# Reading a minibinder interface on a CENP-V/GFA domain

A tyrosine, with its broad ring and polar tip, sits beside a histidine on a strand of our target, a bacterial CENP-V/GFA domain-containing protein. We compare variants of a 75-residue minibinder against this site. All structures and binding changes here come from a computer model's assessment of predicted interfaces, not from measurements.

Target sequence: MKTIRYKGGCLCGRIRFIAKGEPRFPHTCSCGMCQRHSGGLTLCWVEFDKEAVEWVGEGGLPALYRASAQSSRAFCSTCGSSLGAIDDAPTVGLLLGCFDAKGEQALRPAYHSFVSSRPRWWKIGPLALSERL

Starting binder: GELQEEEEREYAESQLFKLMMKQGMKPYEAGVYDLPYIGKNMSPEQKEAVKNSPLYPLFQKHFYFDKNGELQPKQ

The two are predicted to dock like this:
């Protein structure tokens, strides 16, 4: 079987990734730390196994900010783009906004998290049409 | 710092959501997982999964089971 490959990167192109295989836990997050990390009110995430993500750009690996004992936030040190989170767990969280082909069905968010952290006027669409977990 | 503790709590909540999802908990309306819903709706098996998780020390740092058996934030 061919392994599906998802490509993406930062605004300036120095940090690029290839994520291979099945995306896991595609979702939105409106928590305060996601808001501070990106400057956006809601982020879209998808996870891959760490060994399935290859960093292929001329800038090498993203810069990391150690946000807690368990997790570091990944970003491009040249242009500031938020790329994801690299946990001590065996997975990497990548931001959907960094993917070249954002419309792939397997990347579509399956659930919302931390919805109460949104300003009430900030609307996000229902996911009742998605039956994936 | 205070922001590092907030990040750790939000990480713990995110991991709890994934654990409950893997244990068969259906999302609330519109595809939502959040702590108030999860804390009120755990089955006995789901509560055991929390207590048996390798992340249980982290969960205990940020949550507790109240007298009704519902999972609550500590702060």
């Amino acid at each position: 079987m061919k392994t599906i490959r998802y490509k993406g990167g930062c605004l300036c192109g120095r940090i690029r990734f290839i994520a291979k295989g099945e995306p896991r836990f595609p979702h939105t997050c409106s928590c305060g730390m996601c808001q501070r990390h990106s400057g956006g009110l809601t982020l879209c995430w998808v996870e891959f196994d760490k060994e399935a993500v290859e960093w292929v750009g001329e800038g090498g690996l993203p810069a990391l900010y150690r946000a807690s004992a368990q997790s570091s936030r990944a970003f491009c040190s040249t242009c500031g783009s938020s790329l994801g989170a690299i946990d001590d767990a065996p997975t990497v969280g990548l931001l959907l906004g960094c993917f070249d082909a954002k419309g792939e069905q397997a990347l579509r968010p399956a659930y919302h998290s931390f919805v109460s952290s949104r300003p009430r006027w900030w609307k996000i669409g229902p996911l009742a049409l998605s039956e994936r977990l | 710092g205070e922001l590092q503790e907030e990040e750790e709590r939000e990480y713990a909540e995110s991991q709890l959501f994934k654990l409950m999802m893997k244990q068969g908990m259906k999302p609330y309306e519109a595809g939502v997982y959040d702590l108030p819903y999860i804390g009120k709706n755990m089955s006995p098996e789901q509560k055991e999964a929390v207590k048996n998780s390798p992340l249980y020390p982290l969960f205990q740092k940020h949550f507790y089971f109240d007298k009704n058996g519902e999972l609550q934030p500590k702060q």

Each candidate makes substitutions in the template, meaning the best binder so far. The starting template has no reliably predicted position on the target.

## The first helix and the loop beyond it

What happens when Q4->Y/K22->F puts two aromatic rings on the binder's first helix? The result is a predicted loss. Both substitutions trade flexible polar side chains for bulkier ones, but neither template nor candidate docks convincingly, so contacts cannot tell us why.

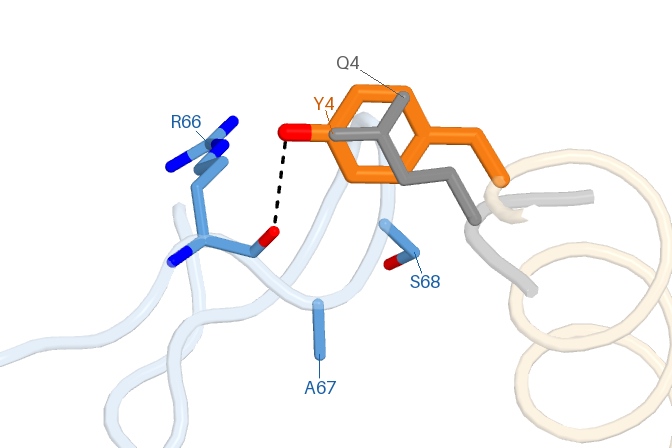
Q4->Y near target R66, A67 and S68, with the old side chain gray, the new one orange and target residues blue. Dashes in these pictures mark polar contacts in a single prediction; the text follows the consensus of the predictions, so the two can differ.

Does shortening an acid on that helix with E8->D matter? It makes little predicted difference. D8 keeps the negative charge and only grazes target S68 and A69. The template retains E8.

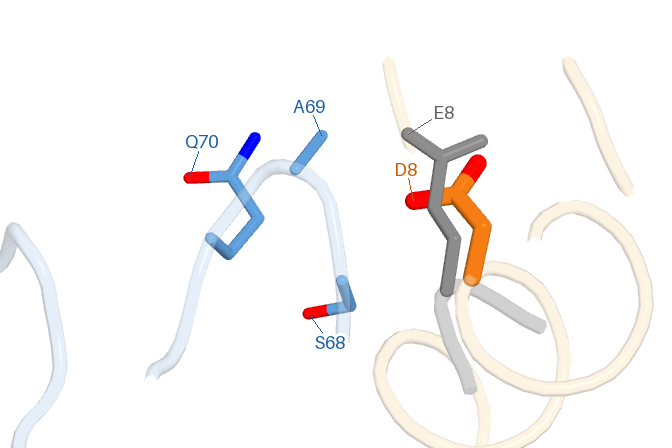
E8->D beside target S68, A69 and Q70.

How does E8->N/Y11->F fare? This candidate underperforms in silico. The helix gives up a charge at position 8 and a hydroxyl at position 11, and without a dependable model of the complex we cannot say which matters.

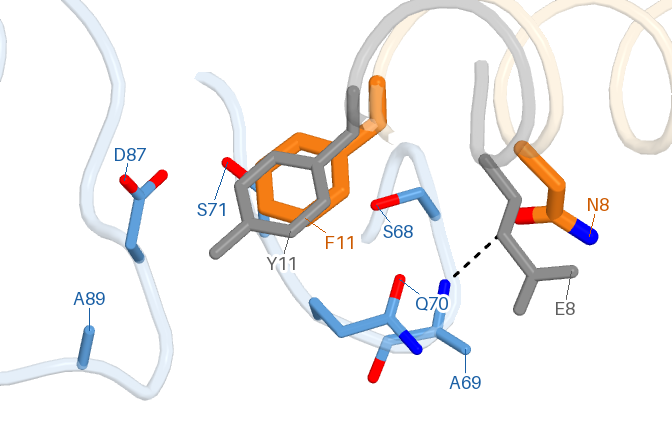
E8->N/Y11->F with target S68, A69, Q70, S71, D87 and A89.

What does M21->P do further along the helix? It brings a predicted loss. There are no trustworthy contacts to compare, but proline lacks the backbone NH that helical hydrogen bonds need, so a distorted helix is a plausible cause.

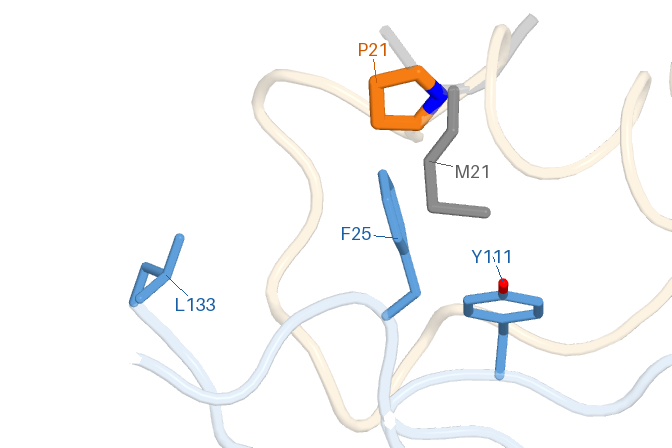
M21->P near target F25, Y111 and L133.

And if G31->Y adds a ring to the binder's loop? The candidate underperforms the template in silico, and its placement stays uncertain. Glycine fits tight spaces and unusual backbone angles, either of which this loop may require.

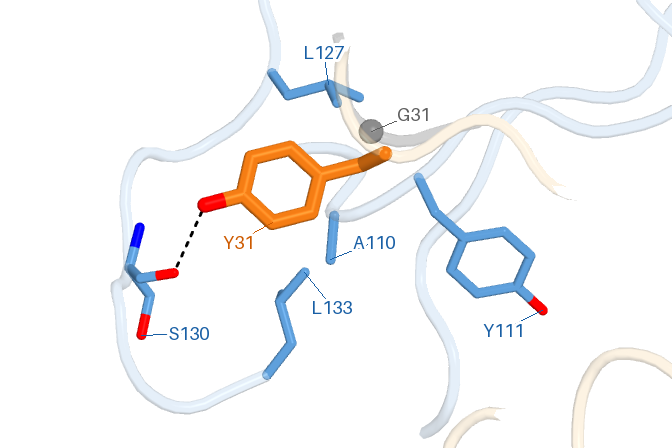
G31->Y among target A110, Y111, L127, S130 and L133.

Back on the helix, what comes of E7->I? Predicted binding stays about level. The branched hydrocarbon of I7 rests against target M33, a reasonable nonpolar pairing, but it brings no clear advantage and is not kept.

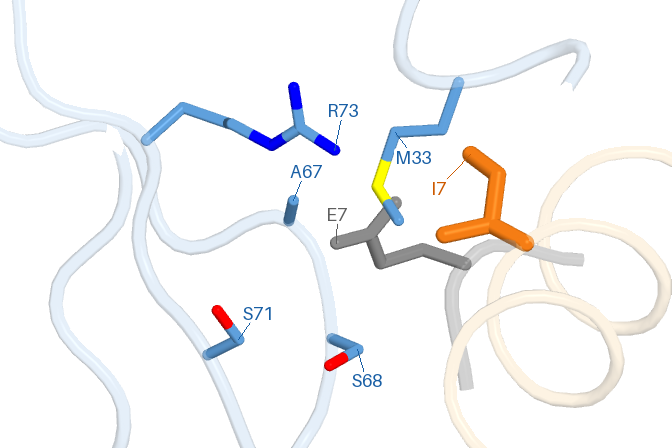
E7->I with target M33, A67, S68, S71 and R73.

What if K18->M/G31->N alters helix and loop together? A predicted loss follows, with no reliable docking before or after. The loop may again miss its glycine, although removing the positive charge at binder position 18 could equally be responsible.

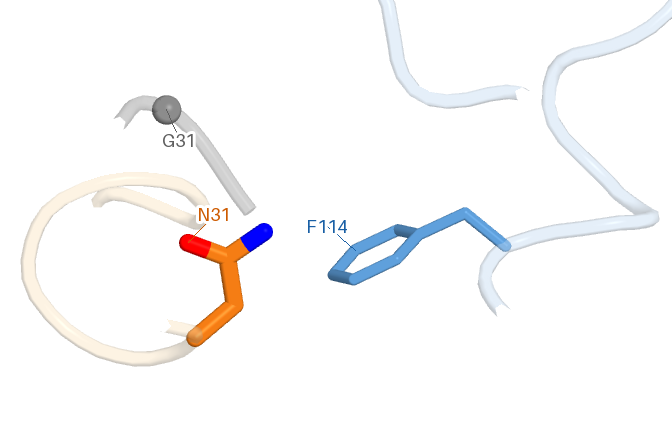
G31->N near target F114, with the old binder laid onto the new pose.

Does turning a helix acid into an amide with E13->Q change anything? The candidate roughly ties with the template in silico. Q13 lies against target F114, a contact that needs no charge and that the similarly sized glutamate could plausibly make too. E13 stays.

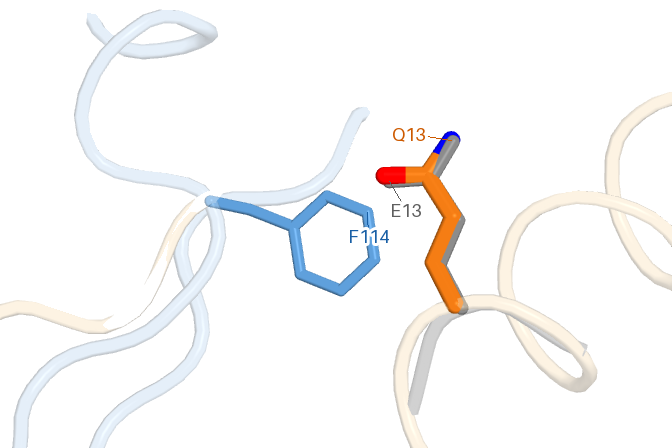
E13->Q beside target F114.

How does the helix respond to Y11->L? The model predicts a loss. Neither version has a credible pose to inspect. Leucine is hydrophobic but lacks tyrosine's ring and hydroxyl, which hints that this position needs more than nonpolar bulk.

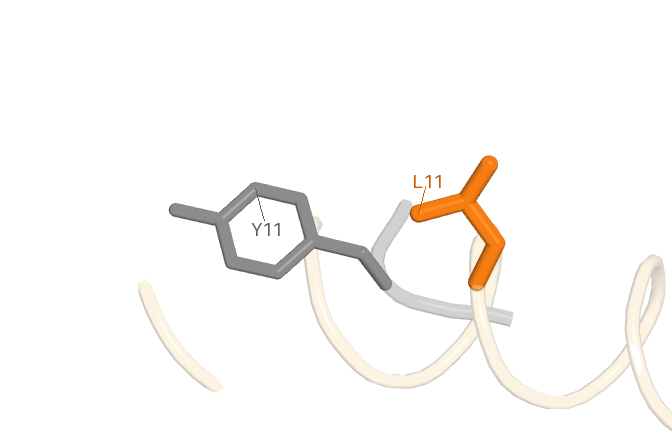
Y11->L, with the old binder laid onto the new pose and no target residue close enough to draw.

What about E7->Y? It outperforms the starting design in silico and becomes the template. Where E7 has no dependable placement, Y7 nestles against target M33 and A67. Isoleucine here reaches only M33 and changes little, so the ring's greater reach over this nonpolar patch may be what counts.

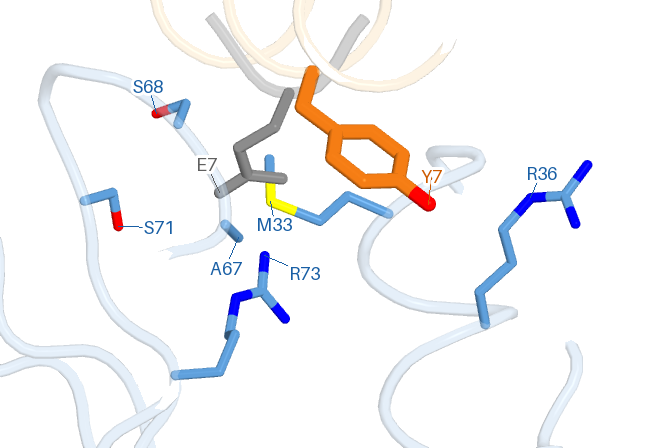
E7->Y with target M33, R36, A67, S68, S71 and R73.

## Along the target's strands

What follows when Y33->L swaps a loop ring for a smaller, branched side chain? The predicted gain is large, and L33 joins Y7 in the template. Like the tyrosine before it, L33 leans on target Y111 and shares a backbone hydrogen bond with target H112.

The differences lie elsewhere. Binder F17 and P27 now also meet target Y111, and binder A30 pairs its backbone with target L127, although binder Y7 lets go of target A67. Leucine's smaller size probably lets helix and loop close around Y111 together.

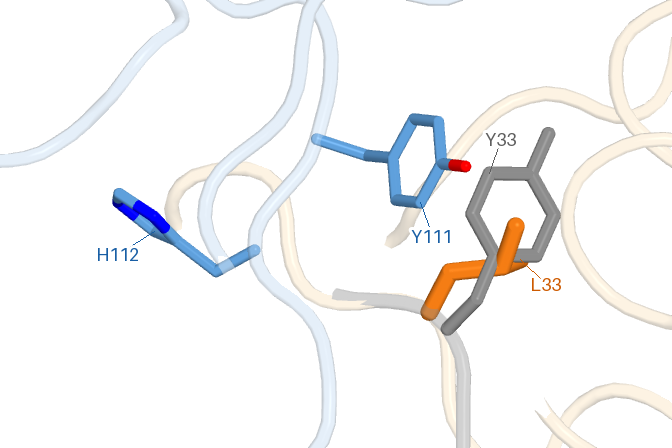
Y33->L beside target Y111 and H112.

Where does K18->R/L33->P lead? It leads to a large predicted loss. Binder R18 preserves lysine's contact with target F25 and its salt bridge to target E47. P33, however, loses both the packing on target Y111 and the backbone bond to target H112.

Binder V32 takes over those two contacts and Y7 regains target A67, but binder Y11 leaves target S71, and binder F17 leaves target S113 and F114. Proline cannot donate a backbone hydrogen bond and may shift the loop's register, though the pairing prevents us from blaming it alone.

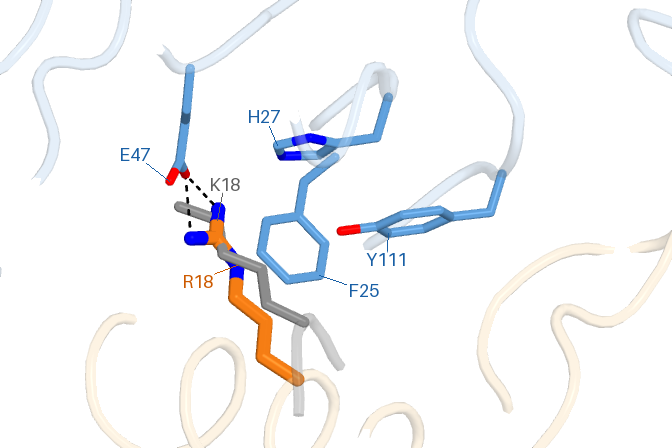
K18->R with target F25, H27, E47 and Y111.

How does the same arginine do in K18->R/A30->K? The pair underperforms in silico. Binder R18 keeps its contacts with target F25 and E47 and adds packing on the latter. Binder K30, like alanine, touches target P126 and bonds to the backbone of target L127. These contacts do not explain the loss, and either substitution could cause it.

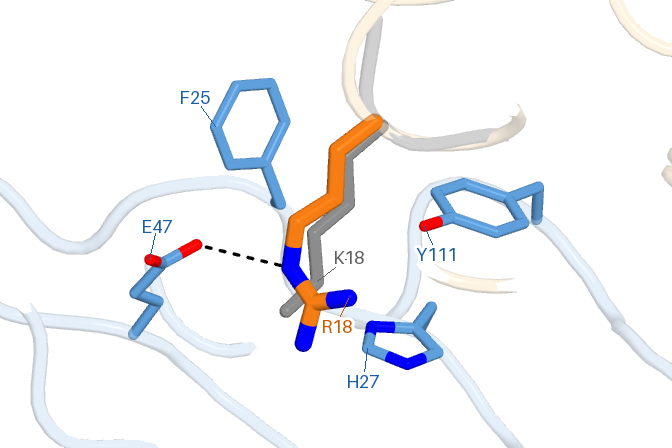
K18->R near target F25, H27, E47 and Y111.

## The helix's polar contacts

What is the effect of two asparagines, E6->N/Y11->N? They produce a predicted loss. Binder E6 only brushes target G32 and R36, and N6 holds no lasting contact. Binder Y11 spreads across target Q70, S71 and D87, whereas N11 merely skims S68, Q70 and S71. The hydrogen bond from binder E8 to target Q70 also disappears. Losing the ring looks the likelier cause, consistent with the earlier leucine result.

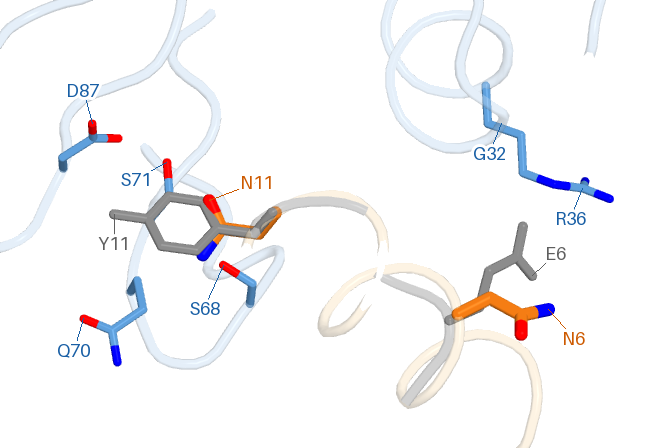
E6->N/Y11->N with target G32, R36, S68, Q70, S71 and D87.

Does Q15->H, a helical turn further on, shift the balance? The prediction is essentially unchanged. Glutamine and histidine both make only glancing contact with target D87, suggesting a position on the rim of the interface. The template keeps Q15.

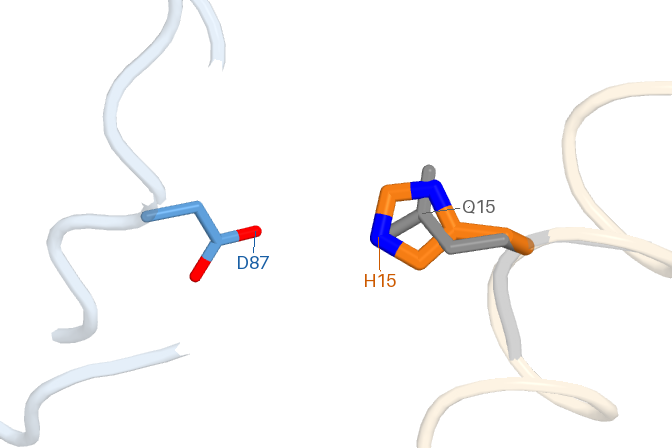
Q15->H beside target D87.

## Against the target's loops

What does E8->D/A30->M do to helix and loop together? It gives a predicted gain, and both substitutions enter the template. Binder E8 touches and hydrogen bonds to target Q70, while the shorter D8 bonds to the backbone of target A69 instead. Binder M30 keeps alanine's backbone bond with target L127 and extends its packing from target P126 to G125 as well. Binder Y7 also recovers target A67.

Methionine's flexible, nonpolar chain seems suited to this glycine and proline surface. Still, the earlier neutral result for E8->D comes from a different template, so we cannot give methionine all the credit.

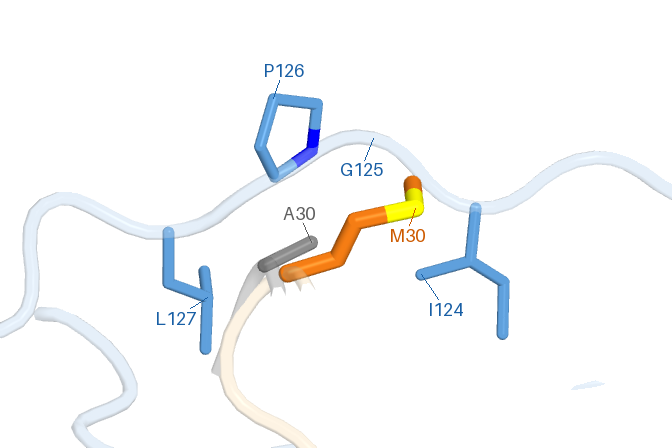
A30->M alongside target I124, G125, P126 and L127.

How does a methionine fare on the helix, as E10->M? It underperforms the template in silico. M10 still lies against target C31, M33 and F114, but loses glutamate's hydrogen bonds to the backbone of target G32 and M33. The salt bridge from binder E6 to target R36 goes too. A carboxylate is a good partner for backbone NH groups, and packing alone apparently cannot replace it.

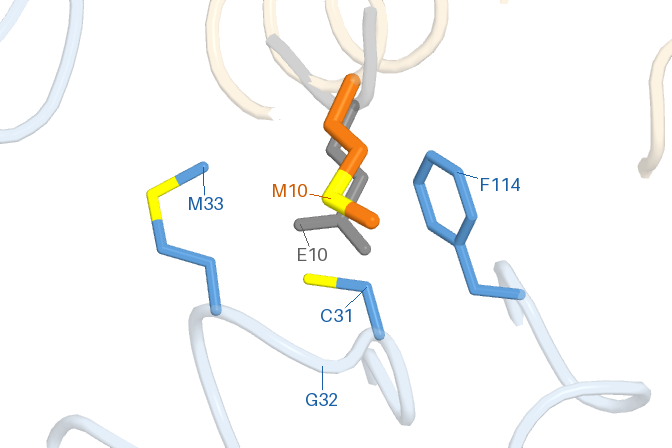
E10->M with target C31, G32, M33 and F114.

What happens with L3->Q/P27->Y? The model returns a large predicted loss. Binder position 3 hardly reaches target R36 with either side chain. In the loop, P27 rests on target Y111, whereas Y27 instead hydrogen bonds to the backbone of target A110. Binder F17 also loses target Y111, binder M30 loses target P126, and binder E6 loses its salt bridge to target R36. The bulky ring may disturb a loop shape that proline holds, although neither substitution is tested alone.

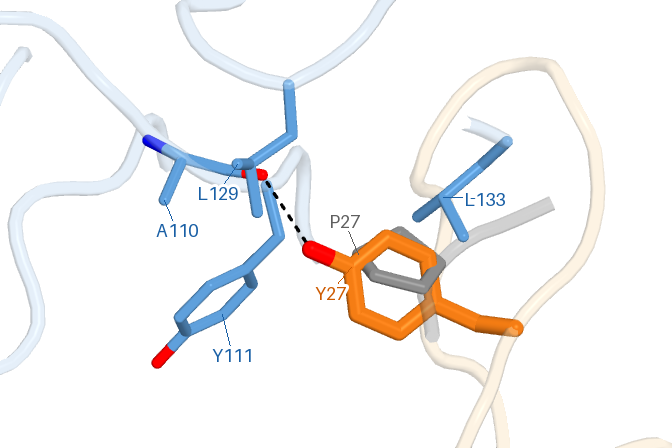
P27->Y near target A110, Y111, L129 and L133.

## The whole interface

The best design of the series carries E7->Y/E8->D/A30->M/Y33->L. It far outperforms the start in silico, and its interface is predicted with confidence.

Final binder: GELQEEYDREYAESQLFKLMMKQGMKPYEMGVLDLPYIGKNMSPEQKEAVKNSPLYPLFQKHFYFDKNGELQPKQ

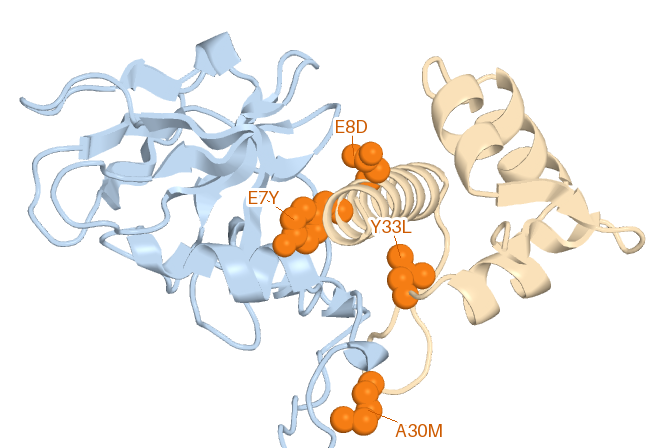
The final complex, with the target pale blue, the binder pale orange and side chains that differ from the start as orange spheres.

What, then, does this target want? The predictions favor a nonpolar cluster around target Y111, built from binder F17, M21, P27 and L33, with leucine strongly preferred to tyrosine at 33. They also favor a loop that offers its backbone: binder G31 and L33 bond to target H112, and binder M30 bonds to target L127 while its side chain covers G125 and P126.

On the helix, the favored design has aromatic Y7 over target M33 and A67, and Y11 across target Q70 and S71 with a hydrogen bond to D87. Its acids D8 and E10 meet the target's backbone, while its E6 and K18 form salt bridges with target R36 and E47, respectively. Binder positions 13 and 15 tolerate the polar substitutions tried.

The predictions argue against proline at binder position 21, a bulky residue at 31, a nonpolar replacement for E10 and giving up Y11. On the less certain evidence of paired substitutions, they also discourage proline at 33, tyrosine at 27 and replacing K18.